Scientist: The target is mannosyl-3-phosphoglycerate phosphatase from Alphaproteobacteria, possibly just one domain.

Target sequence: MIAVFTDLDGTLLDHHTYRFDAALPAIGLLRERSIPLILASSKTEAEMRPIANALGLDTPMIVENGAGIARFGDDSVNDAPVYARIRQALGSLPASLSDRFSGFGEWSVEEVSRQTGLPHENARLARQRRFSEPGLWLGSEEERHEFIALMEQEGFTAIQGGRFFTIMPHGSKADAMMRVAGAFAKARGEPVFTIALGDAPNDLAMLKAADRGIIIANPHHNPLPVTERERNGAILRSTLAGPAGWNEVMLVCLACIDAGTL

Starting minibinder: MSKERKIIKKEIKKLYKEFDKIIKKEEKKGEIPKNLIELFKKAGKYYLKESKKLDKSYDQLEQKFKNLKLLYDALESKVESLEKKKQ

Structure prediction before any mutation:
Amino acid sequence: MIAVFTDLDGTLLDHHTYRFDAALPAIGLLRERSIPLILASSKTEAEMRPIANALGLDTPMIVENGAGIARFGDDSVNDAPVYARIRQALGSLPASLSDRFSGFGEWSVEEVSRQTGLPHENARLARQRRFSEPGLWLGSEEERHEFIALMEQEGFTAIQGGRFFTIMPHGSKADAMMRVAGAFAKARGEPVFTIALGDAPNDLAMLKAADRGIIIANPHHNPLPVTERERNGAILRSTLAGPAGWNEVMLVCLACIDAGTL
Amino acid sequence: MSKERKIIKKEIKKLYKEFDKIIKKEEKKGEIPKNLIELFKKAGKYYLKESKKLDKSYDQLEQKFKNLKLLYDALESKVESLEKKKQ
Repeated sequence: MIAVFTDLDGTLLDHHTYRFDAALPAIGLLRERSIPLILASSKTEAEMRPIANALGLDTPMIVENGAGIARFGDDSVNDAPVYARIRQALGSLPASLSDRFSGFGEWSVEEVSRQTGLPHENARLARQRRFSEPGLWLGSEEERHEFIALMEQEGFTAIQGGRFFTIMPHGSKADAMMRVAGAFAKARGEPVFTIALGDAPNDLAMLKAADRGIIIANPHHNPLPVTERERNGAILRSTLAGPAGWNEVMLVCLACIDAGTL
Repeated sequence: MSKERKIIKKEIKKLYKEFDKIIKKEEKKGEIPKNLIELFKKAGKYYLKESKKLDKSYDQLEQKFKNLKLLYDALESKVESLEKKKQ
């Protein structure tokens, strides 16, 4: 079977308007063929659910940059609230270290809006964390290294992104994709051919790990570098941006599949 | 990138580099009127900028061809498969 994994902003969604209408022809073909479409994003489940609903998707969602998977073993005994465990780990630190981290759990919706630049309603949804805790590091570099080491003892990593220092489980969008594909393979009793779409450097690992990667053009940053996987045809590249590029190259990819060139 | 395109791109870069070198040398001598020196600088920058825009458009054309070629090859493969089934 085939499974399709896609980033949202700048990939399936127009960077400016957040619409996906231009991708509907290819999405329609995926639906006709019963090919699951799995959203994979830095967004929370709360942020992604309206998008999934608008697309008519009931598939798992890779949320919070791969920190977790929503609609995936939701009634599992081992699916204890990861966010609550992060908050507990923070509370177990010496006050001298825990006081140096200030995250979404400390912030009102208004403060999340101010820190992220999101409108109030979007910030409210972004604050509904399940699997990760973004925040600010306010301490020394030496304290930060000690903080990271203690979080790792609790089973979490802490990574500085562009704006936020985020506590999360070990894992990535690529790892989450492989977990979802593995579950489909087990449930169907057959191998899964993975297709992944993205537009940004944080998608490269997922694109390289998929059986077929698709780079969506993004005029707002430098093009992603040409890799060996692109040179050998395992990664394709769109000429159009956003959902138009998504549609463009997904149609090419589906034609190649139908021709038996997979 | 085609061989001819690589040659033209290389020659434009080479010509502008030499052009800029001459302008800098003659500006220090002060024998050419300043308004004419500025005209040469502005015109040279314009053509270099336009050359870069065209090169970027050419990159897009090459990618469109690559994607069309993939589609054509897939169709050709499908036709071959269907012809074999008739035998």

How does this 87-residue design sit?

Colleague: The prediction finds no convincing place for it on the target. All the structures and outcomes here are computed, not measured.

Scientist: How does the binder mutation Glu62Gln look for binding?

Colleague: Unremarkable, with predicted binding about unchanged. It removes a negative charge from helix 3, but the binder still has no settled position. The starting design stays.

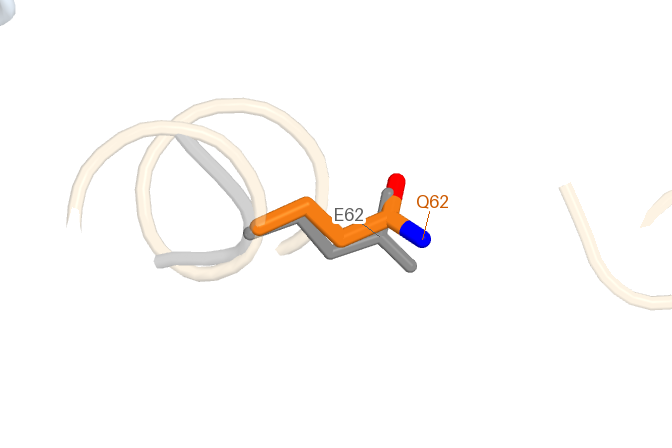
Glu62Gln, with no target residue near enough to draw; close-ups show old side chains in gray, new ones in orange and target residues in blue. Only one of the repeated predictions is pictured each time, with dashes for its possible hydrogen bonds; the text counts only contacts that most of the models share.

Scientist: Does binding survive Gln63Glu, Leu70Asp and Ser77Ala intact?

Colleague: No, it is predicted to weaken, so they are dropped. Helix 3 gains two acidic groups, but with neither version reliably placed, contacts cannot explain why.

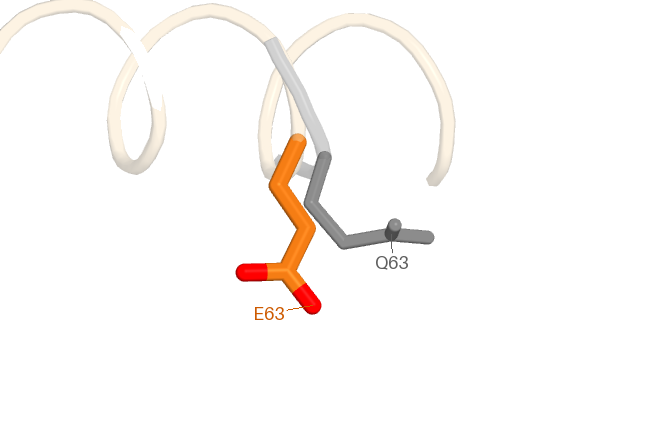
Gln63Glu, with the old binder laid onto the new pose and no target residue within drawing range.

Scientist: What do Leu36Gln, Leu39Ser and Leu70Phe do to the binder's affinity?

Colleague: They raise it in the model, and a defined pose appears. On helix 2, Gln36 hydrogen-bonds to the backbone of target Asp258, while Ser39 hydrogen-bonds to target Arg33 and Asp258 and touches Ala255. On helix 3, Phe70 rests against target Leu236, Val252 and Cys256. Polar groups meet polar partners and a ring covers a hydrophobic patch, though the credit cannot be divided. This becomes the best design so far.

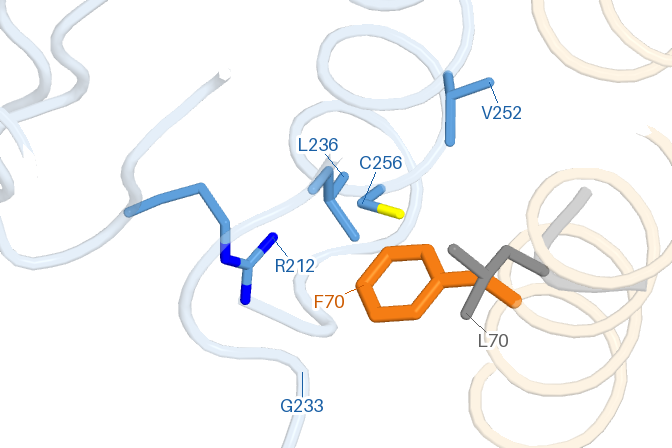
Leu70Phe, with target Arg212, Gly233, Leu236, Val252 and Cys256.

Scientist: Say what Phe40Val, Lys56Glu and Phe70Tyr do to the interaction.

Colleague: They loosen it, by prediction, and the pose becomes uncertain. Binder Phe40 lay against target Ala255 and Ala259, while Lys56 had no lasting contact. Valine may fall short, or the hydroxyl of Tyr70 may suit the hydrophobic patch poorly, but neither is tested alone. None is kept.

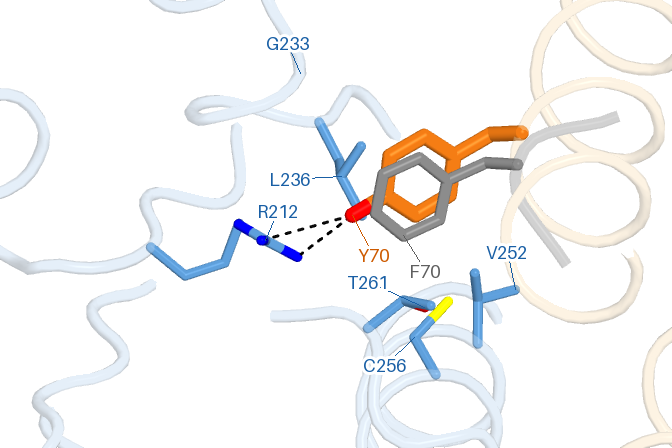
Phe70Tyr, with target residues including Leu236, Val252 and Cys256.

Scientist: With Phe40Gly, Ala43Glu and Leu71Gln, is binding tightened or loosened?

Colleague: Greatly loosened, by the look of the prediction, with no dependable pose, so all are discarded. Besides Phe40's packing, the binder had Ala43 on target Leu251 and Leu71 on target Val252. Removing a ring and putting polar groups against these greasy residues plausibly dismantles the hydrophobic center.

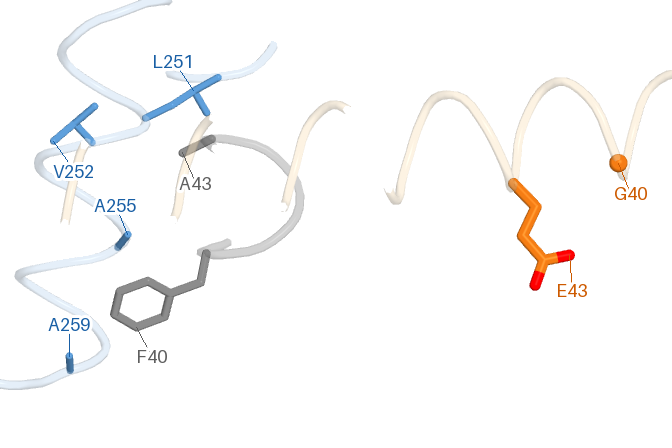
Phe40Gly and Ala43Glu laid onto the earlier pose, with target Leu251, Val252, Ala255 and Ala259.

Scientist: How does Tyr46Ala look for binding?

Colleague: Very poor; predicted binding deteriorates sharply. The tyrosine, on helix 2, leaned on target Glu248, and with alanine the binder loses its clear placement. A methyl group probably cannot reach that far. Tyr46 stays.

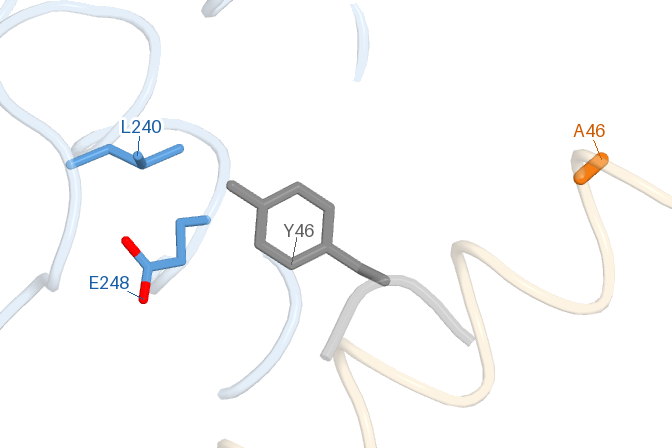
Tyr46Ala laid onto the earlier pose, with target Leu240 and Glu248.

Scientist: Does binding survive Lys56Tyr intact?

Colleague: Yes, and it is predicted to improve greatly. The lysine, in a binder loop, held nothing steadily, whereas tyrosine settles against Leu240 in a target loop. Covering that leucine with a ring likely extends the interface, outweighing binder Ser77's lost contact with target Thr261. This is now the best design so far.

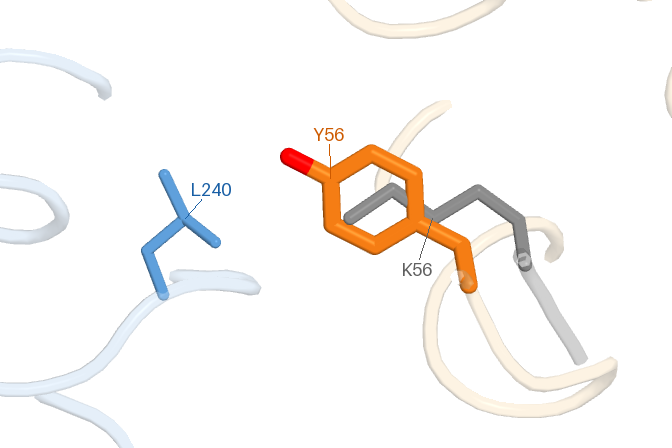
Lys56Tyr, with target Leu240.

Scientist: What does Leu71Ile do to affinity?

Colleague: Lowers it, as modelled. Both side chains touch target Val252 from helix 3, so the contacts don't explain the drop. Isoleucine branches closer to the backbone and may fit the helix less comfortably. Leu71 remains.

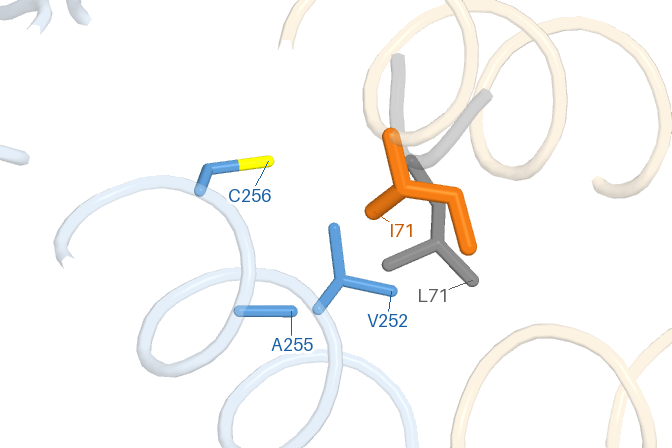
Leu71Ile, with target Val252, Ala255 and Cys256.

Scientist: Say what Ser39Phe does to the interaction.

Colleague: It loosens the predicted interaction severely, leaving no trustworthy pose. Serine sat against target Ala255 and hydrogen-bonded to Arg33 and Asp258. Phenylalanine cannot make those bonds and is probably too bulky for the space. Ser39 is retained.

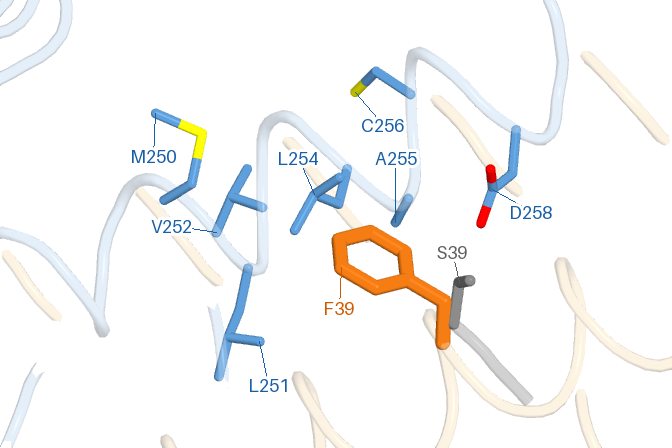
Ser39Phe laid onto the earlier pose, with target residues including Leu251, Leu254, Ala255 and Asp258.

Scientist: With Phe40Tyr, is binding tightened or loosened?

Colleague: Much loosened, according to the model. Tyrosine still touches target Ala259 but gives up Ala255, and binder Leu71 comes off target Val252. The added hydroxyl may displace the ring and disturb the neighboring packing. Phe40 stays.

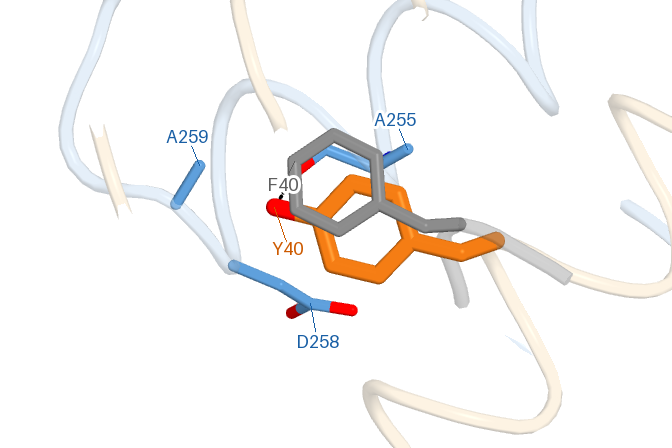
Phe40Tyr, with target Ala255, Asp258 and Ala259.

Scientist: How does Tyr46Arg look for binding?

Colleague: Very promising; predicted binding improves substantially. Like tyrosine, arginine lies against target Glu248. It has the reach alanine lacked, and its positive charge may suit the glutamate, though no salt bridge shows. Meanwhile, binder Ser39 and Gln63 lose hydrogen bonds to target Arg33 and the Arg237 backbone, respectively, and binder Ala43 leaves target Leu251, so contacts alone don't account for the gain. It becomes the best design so far.

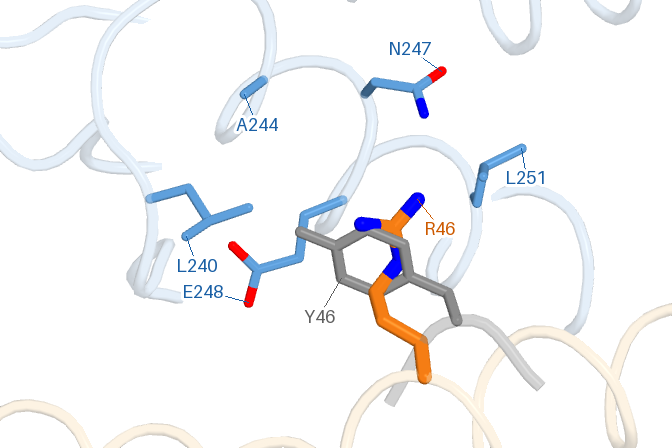
Tyr46Arg, with target Leu240, Ala244, Asn247, Glu248 and Leu251.

Scientist: Does binding survive Glu27Leu, Ala43Val and Glu83Asp intact?

Colleague: Yes, and the prediction has it improving. Binder Ala43 only grazed target Val252, whereas valine nestles against both Leu251 and Val252. Positions 27, on helix 1, and 83, on helix 3, make no consistent contact before or after. Binder Gln63 regains its bond to the target's Arg237 backbone, while Ser39 slips off target Ala255. Valine's fuller packing is the likeliest cause, though it isn't isolated. All three carry forward.

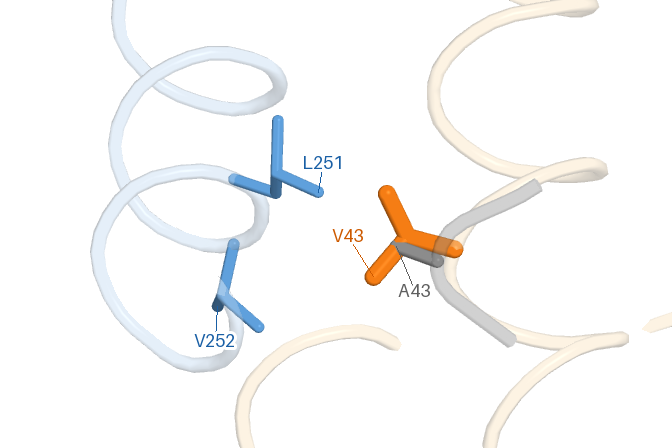
Ala43Val, with target Leu251 and Val252.

Scientist: What do Ile7Ala, Glu62Gln and Ser77Lys do to affinity?

Colleague: Nothing meaningful; computed affinity holds steady. None of these positions engages the target steadily in either version, which may be why. The best design so far stands.

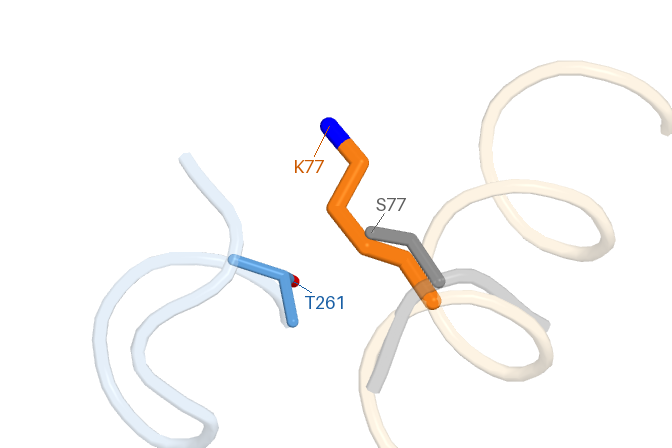
Ser77Lys, with target Thr261.

Scientist: Say what Phe40Leu does to the interaction.

Colleague: It loosens the modelled interaction. Leucine keeps the contacts with target Ala255 and Ala259, but binder Lys78 no longer rests on Ala259. A flat ring probably covers these small residues more fully, so Phe40 is kept.

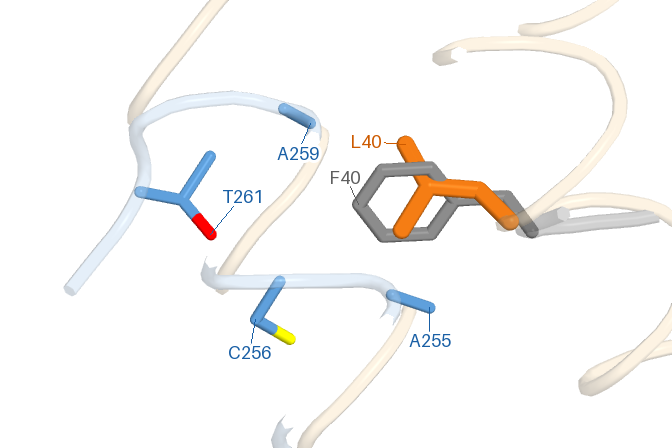
Phe40Leu, with target Ala255, Cys256, Ala259 and Thr261.

Scientist: Which design is best overall?

Colleague: The one carrying Glu27Leu, Leu36Gln, Leu39Ser, Ala43Val, Tyr46Arg, Lys56Tyr, Leu70Phe and Glu83Asp. It is predicted to bind far better than the start, with a confidently placed interface.

Final sequence: MSKERKIIKKEIKKLYKEFDKIIKKELKKGEIPKNQIESFKKVGKRYLKESKKLDYSYDQLEQKFKNLKFLYDALESKVESLDKKKQ

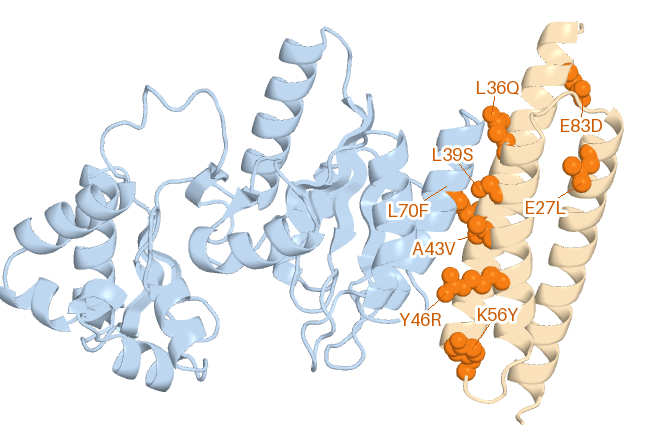
The final complex, with the target pale blue, the binder pale orange and side chains that differ from the start as orange spheres.

Scientist: What does this target want from a binder?

Colleague: The predictions favor hydrophobic cover for the target helix bearing Leu251, Val252, Ala255 and Ala259. The binder supplies Phe40, Val43 and Phe70, the last also reaching target Leu236 and Arg212. Aromatic Tyr56 extends that cover to target Leu240.

Around this center they favor hydrogen-bonding side chains. Binder Tyr47 and Asn67 bond to target Glu248, and binder Lys64 to target Thr239. The target's backbone offers partners too: Arg237 for binder Gln63 and Asn67, Asp258 for Gln36, and Ala259 for Lys78.

They also favor small, polar Ser39, long, positive Arg46 and leucine at 71, although these are not among the final design's firm contacts. They disfavor a bulky ring at 39, alanine at 46, isoleucine at 71, and tyrosine or leucine at 40. Polar or charged groups at 43, 70 and 71 also look unwise, though that evidence comes only from combined mutations.